# Changing a minibinder against a death domain-containing protein

The target is a death domain-containing protein from Percomorphaceae.

Target sequence: MSCWSGSHTEKSNPSRKIEPAPDLHESAPSKRICRRGPSLVKEKQLMVVAGAIGRSWREIGRLALDISSVKLEQIEEDHALHVERVFAMLILWRTSQRGKATAAHLHSLLSQKDCALPPESIDSLLEE

Starting binder: DEEAEEDAREFVEFLLRLIRRARRRGGSVEEALLYFRIFRIFFRLYAEAIADDGDEERYRRFRRSMEKAERDLEREFNRFIRRARRRQ

Here is the predicted structure of the unmutated complex.
């Protein structure tokens, strides 16, 4: 069942009451799921993750994020600072994945053994 | 998508807050410059992705919104530089 929240239109009433997605009056959990599933990863989450990825960022980009070596070299050439390079890589991933660019998806990719990232370093992707 | 556009606006507001806080606490010029460059990366890559989709109306709307955000960020960055020079 890919739809529907029973004709609900809750998606359009987000933070009117400072309620980020769920409805305050409904004692709702933090996450509301629509037909499309969870929200896309937020840019500030990518900024945090960019600070957690170290010198092996190109290997992670190629192996976990499926970004071509040519793109990774262009990113490295275009930016002087490490965090800028990693952030650009993560934004490129987000735009390329379109509707699949969820925080859960990114977390699963970065949790792969070959990335060698401490599990706690990407825990921000498990928050909303 | 409307959700993605709202997320973009939230990110710009987040960066503006970071620059303002850094200015108030006497943070480094390098820190403020990093936040501005982070915005420039975000803007460029999103604009390229939207252009690749061929949706010209969405592209113009996105660029107009982000050019306004860029001017706001430039203004905050310039205030940062002016304050940093007065401390020097």
């Amino acid at each position: 069942m890919s739809c529907w929240s029973g004709s609900h239109t809750e998606k359009s009433n987000p933070s009117r009451k400072i309620e980020p997605a769920p409805d305050l009056h409904e004692s709702a959990p933090s996450k509301r799921i629509c037909r499309r599933g969870p929200s896309l990863v937020k840019e500030k989450q990518l900024m945090v993750v960019a600070g957690a990825i170290g010198r092996s960022w190109r290997e992670i980009g190629r192996l976990a994020l499926d970004i071509s070596s040519v793109k990774l070299e262009q990113i490295e050439e275009d930016h002087a600072l490490h965090v800028e390079r990693v952030f650009a890589m993560l934004i490129l991933w987000r735009t390329s994945q379109r509707g699949k660019a969820t925080a859960a998806h990114l977390h699963s990719l970065l949790s792969q053994k070959d990335c060698a990232l401490p599990p706690e370093s990407i825990d921000s992707l498990l928050e909303e | 998508d409307e959700e993605a556009e709202e997320d973009a606006r939230e990110f710009v507001e987040f960066l503006l807050r970071l620059i303002r806080r850094a200015r108030r606490r006497g943070g480094s010029v390098e820190e403020a410059l990093l936040y501005f460059r982070i915005f420039r990366i975000f803007f460029r890559l999103y604009a390229e992705a939207i252009a690749d989709d061929g949706d010209e109306e969405r592209y113009r709307r996105f660029r107009r919104s982000m050019e306004k955000a860029e001017r706001d960020l430039e203004r905050e960055f310039n205030r940062f530089i002016r304050r940093a020079r007065r401390r020097q």

All structures and shifts in binding described here come from computation, and none has been measured.

## The helix 2 face and the start of helix 1

Step 1. What do A4E in the binder's helix 1 and L45I in helix 2 do?

Result: Predicted affinity rises. L45 lies against the target's A88 and I91, and the branched I45 reaches L92 as well, plausibly filling this hydrophobic patch better. A4 only grazes the target's R94, and E4 has no steady partner here. The binder also shifts, so its E3 gains a hydrogen bond to the target's L40 backbone while its Y46 stops packing against E43. Neither change can take sole credit, and both enter the parent sequence.

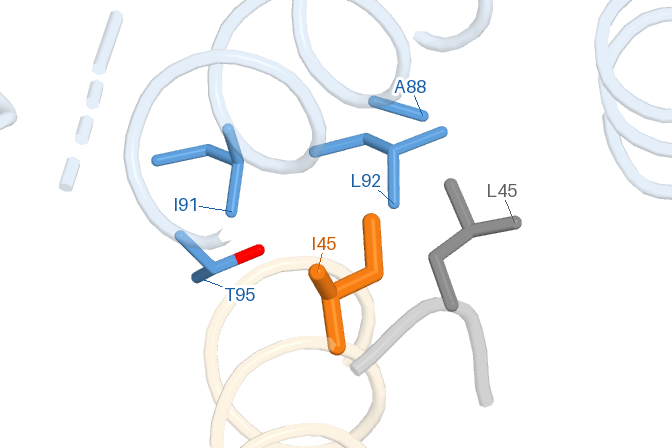
L45I beside target A88, I91, L92 and T95, with the old side chain gray, the new one orange and target residues blue. Here and below, any dashes link polar atoms that lie close in one sampled model; some don't hold up in repeat predictions, and the text doesn't count them.

Step 2. What happens with the helix 2 neighbors I45V and Y46K?

Result: The pair is predicted to destabilize the complex. V45 keeps the partners of I45. Y46, however, hydrogen-bonds to the target's E43 and R94 and rests on I91, R94 and T95, whereas K46 holds only T95 and brings a positive charge near R94. Repulsion may contribute, as may the shifted pose, which takes the binder's L34 off the target's V83 and E84. The parent sequence stays.

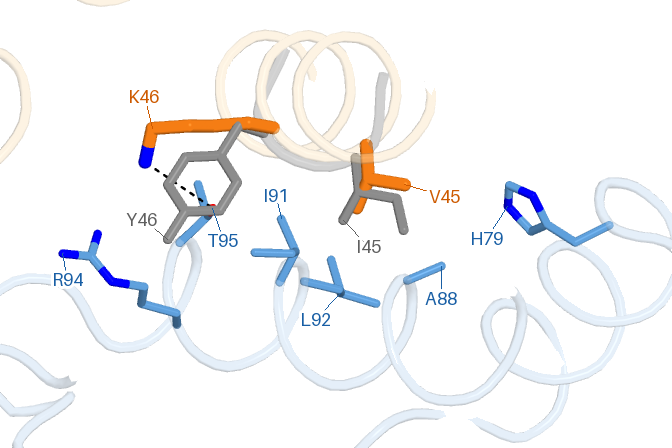
Y46K and I45V near target A88, I91, L92, R94 and T95, with the old binder overlaid on the new pose.

Step 3. How does the binder fare with D7S in helix 1 plus F42S and Y46T in helix 2?

Result: These changes are expected to enhance affinity. D7 forms salt bridges with the target's K42 and R94 but sits near the like-charged E43, to which the neutral S7 hydrogen-bonds instead. S42 keeps the target's F87 and leaves E43, while T46 only brushes I91, R94 and T95. Relieving repulsion and crowding around E43 may outweigh the lost contacts, though no change is tested alone. The pose adjusts, and all three join the parent sequence.

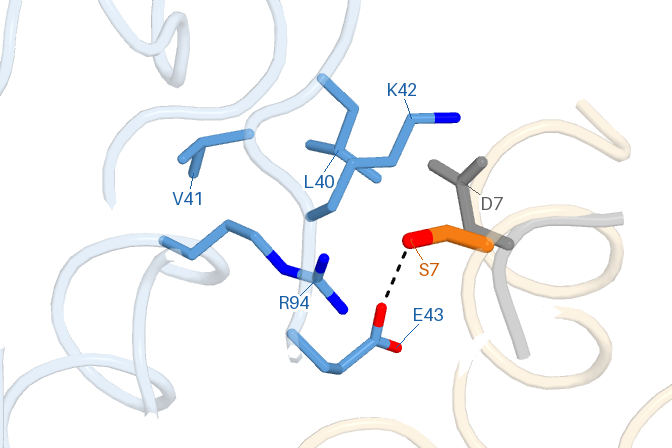
D7S beside target L40, K42, E43 and R94.

## Helix 1 and its neighbors

Step 4. What follows from E3Q and S7K in helix 1, with I38L in helix 2?

Result: Predicted affinity holds about level. Q3 keeps E3's hydrogen bond to the target's L40 backbone and adds one to P38. K7 trades the bond with E43 for one with S39 and leans on L40 and K42. L38 adds the target's M47 to I38's partners, E84 and F87. Losing the salt bridge from the binder's E10 to K42 may offset these gains. The parent sequence is retained.

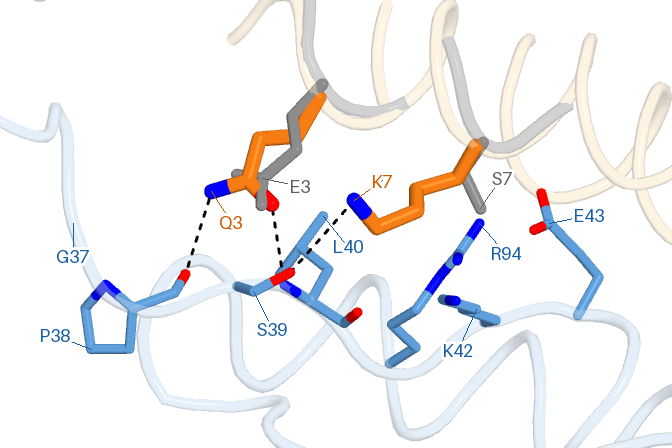
E3Q and S7K near target P38, S39, L40, K42 and E43.

Step 5. Do L16Q in helix 1 and G27A in a binder loop matter?

Result: The predicted stability of the complex hardly moves. Neither position touches the target steadily before or after, which probably explains the tolerance. Neither change is kept.

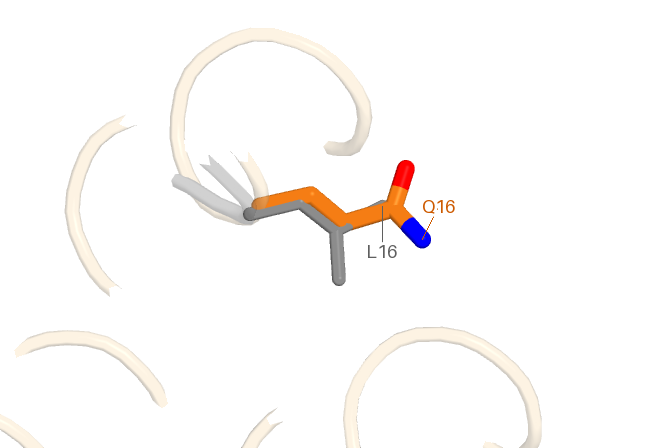
L16Q, with no target residue close enough to draw.

Step 6. What about F11H in helix 1, together with I38M and S42Y in helix 2?

Result: Predicted affinity falls. F11 spans the target's E43, K44, M47 and F87, but the smaller, more polar H11 retains only E43 and M47. M38 swaps the target's E84 for M47, Y42 reaches E43 as well as F87, and the binder's Y35 loses M47. Weaker hydrophobic cover at position 11 is a plausible cause, though it is not isolated. The changes are dropped.

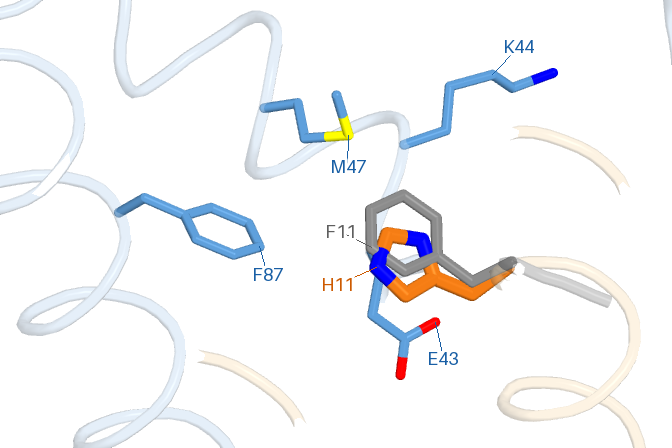
F11H among target E43, K44, M47 and F87, with the old binder overlaid on the new pose.

Step 7. Where do S7A and E10D in helix 1 and R37F in helix 2 lead?

Result: They are expected to reduce affinity sharply. Alanine lacks the hydroxyl that bonds S7 to the target's E43. The shorter D10 loses E10's salt bridge with K42, and F37 cannot replace R37's salt bridge with E84. The binder shifts, and its E3 leaves the target's L40. Removing polar anchors from both helices at once probably explains the size of the drop. The parent sequence stands.

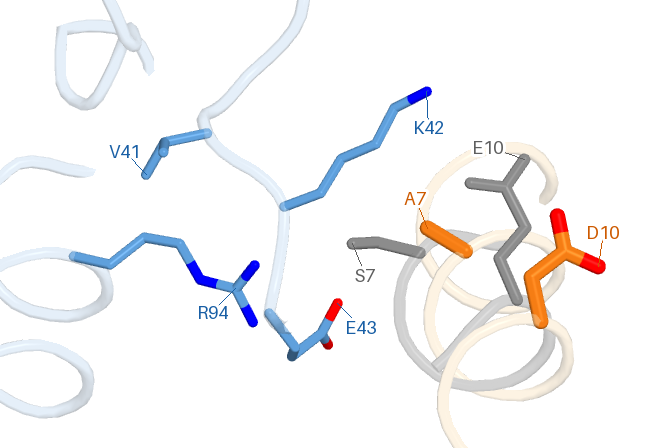
S7A and E10D near target K42, E43 and R94.

Step 8. How does E3Q in helix 1 combine with L34A in helix 2?

Result: Predicted affinity is about the same. Q3 again adds a hydrogen bond to the target's P38 backbone while holding L40. A34 gives up L34's contact with the target's V83 and E84 and merely skims C3. Either that leucine contributes little or the extra bond compensates. Neither change is carried forward.

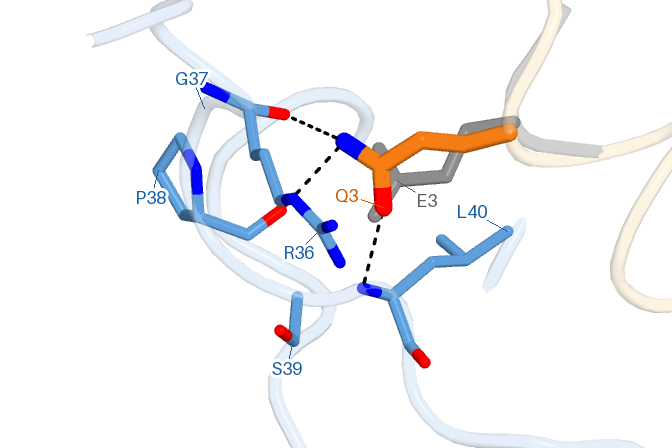
E3Q beside target P38, S39 and L40, with the old binder overlaid on the new pose.

## Around the target's F87 and the binder's outer surface

Step 9. What is the effect of E4K in helix 1 with I41L and S42M in helix 2?

Result: The complex is predicted to be strongly destabilized. Yet each position keeps its target partners: L40 for position 4, H79, E84, F87 and A88 for position 41, and F87 for position 42. The binder's L34 loses the target's E84, but the contacts do not explain so large a fall. The changes are discarded.

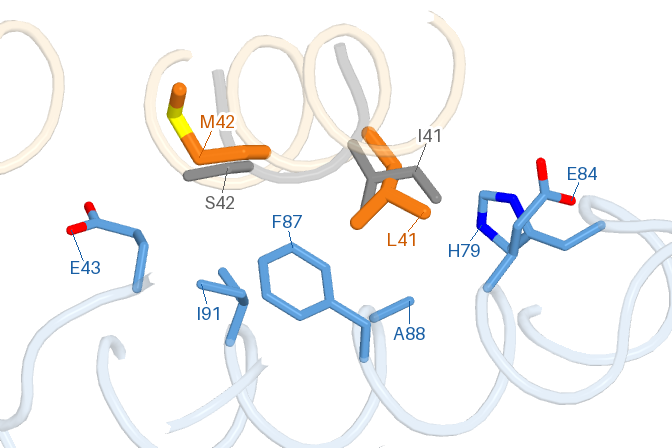
I41L and S42M near target E43, H79, E84, F87, A88 and I91.

Step 10. What comes of F14R in helix 1 and S42L in helix 2?

Result: Predicted affinity falls steeply. F14 rests against the target's K44, and R14 keeps that contact while setting positive charge beside positive charge. L42 touches the target's E43 and I91 in place of F87. As the pose shifts, the binder's E3 loses L40 and its E10 loses the K42 salt bridge. Repulsion at K44 may help dislodge helix 1, though L42 could share the blame. The parent sequence remains.

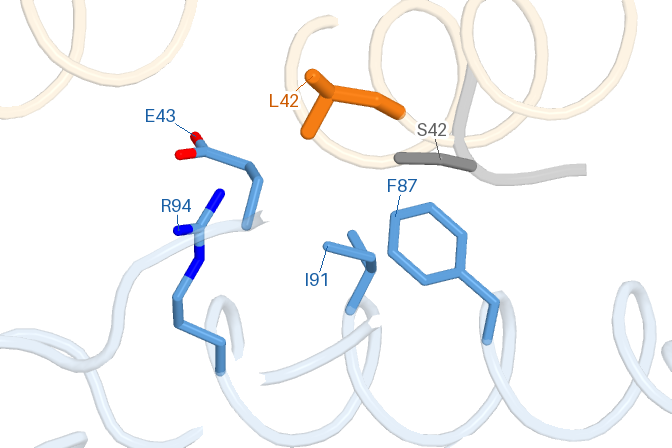
S42L among target E43, F87, I91 and R94.

Step 11. Does anything follow from E2S and E6R in helix 1 and D72E in helix 3?

Result: No clear effect on affinity is predicted. None of these positions has a steady target partner in either form, so even the charge reversal at position 6 appears tolerated. The changes are not kept.

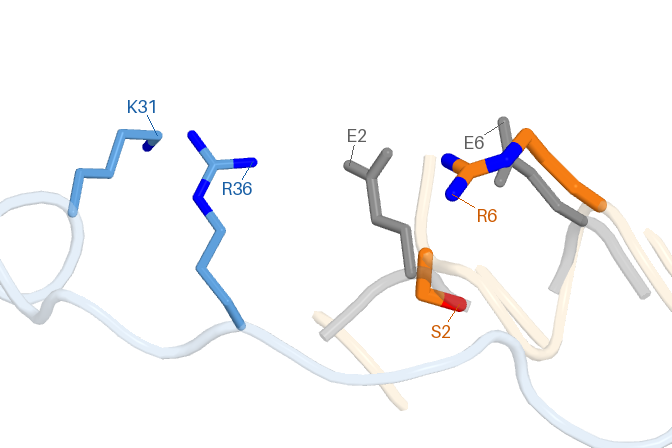
E2S and E6R with target K31 and R36.

Step 12. How do E2S and L16Q in helix 1 fare alongside I38L in helix 2?

Result: The complex is predicted to be about as stable as before. Positions 2 and 16 still make no steady contact. L38 again adds the target's M47 to E84 and F87, but the binder's L15 loses M47 and its R37 lies less closely against E84. Contact seems to be redistributed with no net gain, and the parent sequence stays.

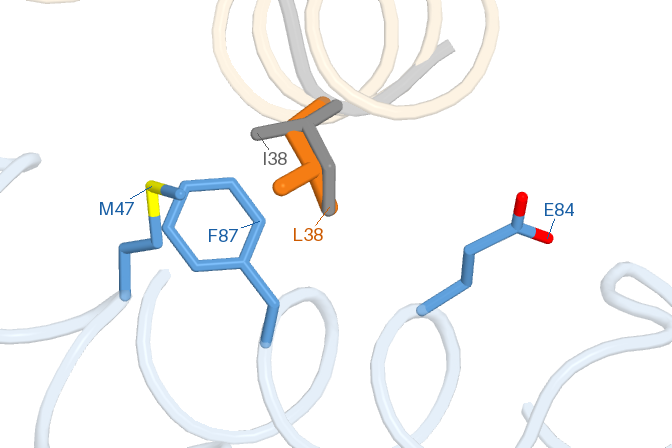
I38L beside target M47, E84 and F87.

Step 13. What if I38L is paired with S42Y, one helical turn away?

Result: Predicted affinity is essentially unchanged. L38 reaches the target's M47, which the binder's F11 loses and F14 gains. Y42 keeps F87, adds I91 and hydrogen-bonds to the target's E43. A large residue can therefore fit at position 42, which suggests that tyrosine's size alone does not account for step 6. The pair is set aside.

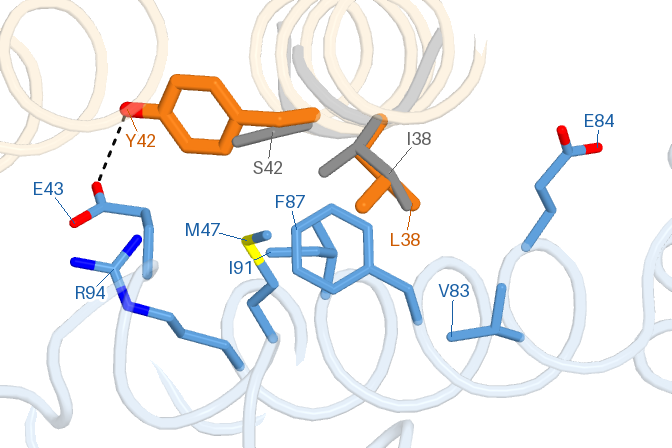
I38L and S42Y near target E43, M47, E84, F87 and I91.

Step 14. What do E6R in helix 1 and S42D and F43A in helix 2 bring?

Result: They are expected to leave affinity about where it is. Binder positions 6 and 43 have no steady target contact before or after. D42 keeps serine's contact with the target's F87 and approaches the like-charged E43 with no evident net penalty. The parent sequence is unaltered.

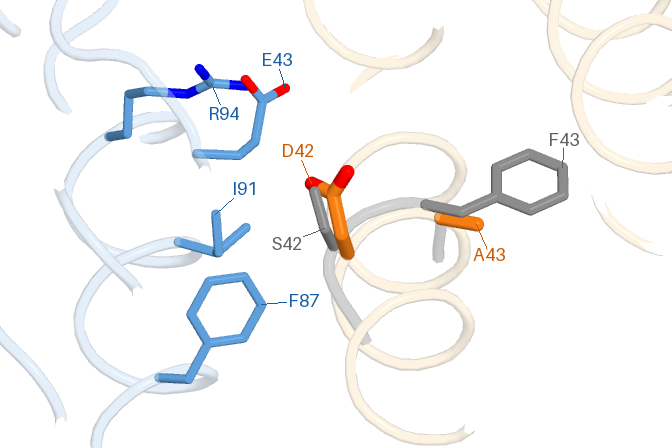
S42D and F43A near target E43, F87, I91 and R94.

## The target's M47 and nearby contacts

Step 15. How does helix 2 respond to Y35R and I41M?

Result: The changes are predicted to destabilize the complex. Y35 covers the target's M47, whereas the charged R35 finds no steady partner. M41 retains all of I41's neighbors. The binder's L15 also loses M47, and its F11 loses F87. Thinner hydrophobic packing is a plausible cause, although a poorer fit of methionine at 41 cannot be excluded. Both changes are dropped.

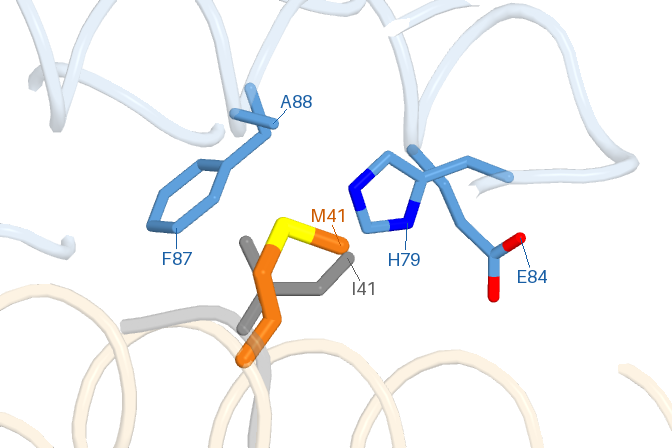
I41M among target H79, E84, F87 and A88.

Step 16. What happens with S7A and L18I, both in helix 1?

Result: This pair is expected to reduce affinity. A7 touches the target's K42 but cannot hydrogen-bond to E43, which bonds to the binder's S42 instead. I18 loses L18's faint contact with the target's M47, while the binder's L15 leaves M47 and its F11 leaves F87. Both steps containing S7A fare worse, hinting that a polar residue is useful here, though neither isolates it. The parent sequence stays.

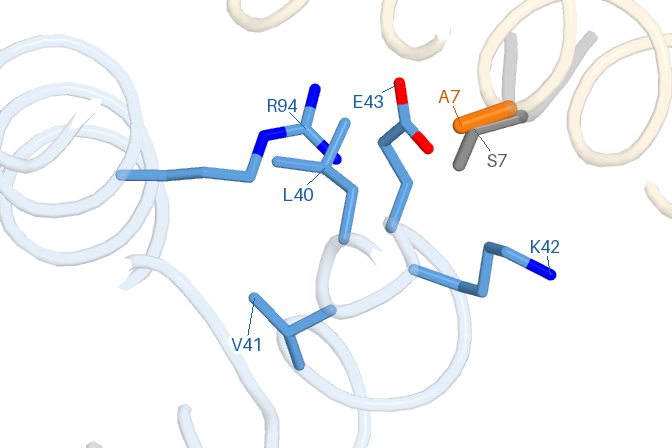
S7A near target L40, K42, E43 and R94.

## What this target wants

The best design comes from step 3. It carries A4E, D7S, F42S, L45I and Y46T, and its predicted affinity exceeds that of the starting binder.

Final binder: DEEEEESAREFVEFLLRLIRRARRRGGSVEEALLYFRIFRISFRITAEAIADDGDEERYRRFRRSMEKAERDLEREFNRFIRRARRRQ

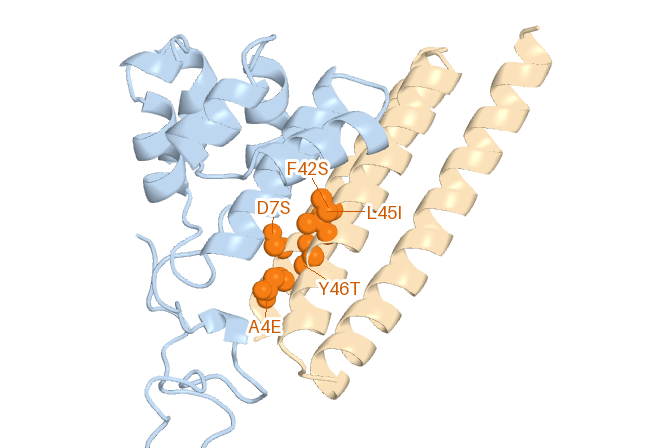
The whole final complex, with the target pale blue, the binder pale orange and side chains that differ from the start as orange spheres.

The predictions favor a hydrophobic center over the target's M47, F87, A88, I91 and L92. The binder supplies it with aromatic F11 and Y35, L15, isoleucine or leucine at 38, and isoleucine at 41 and 45. F14 provides an uncharged surface against the target's K44.

Around that center, they favor polar partners: glutamate or glutamine at binder position 3 for the target's L40 backbone, and a hydrogen bond donor such as serine at 7. Salt bridges join the binder's E10, R37 and D53 to the target's K42, E84 and R98, respectively, though D53 is never varied. Small polar residues suit 42 and 46, and 42 also tolerates tyrosine or aspartate.

Because the changes come in groups, the warnings are inferences. The predictions disfavor positive charge at binder positions 14 and 46, beside the target's K44 and R94, along with replacing the aromatics at 11 and 35 with polar residues or removing several polar anchors together. Alanine at 7 and leucine or methionine at 41 or 42 appear only in designs predicted to bind more weakly.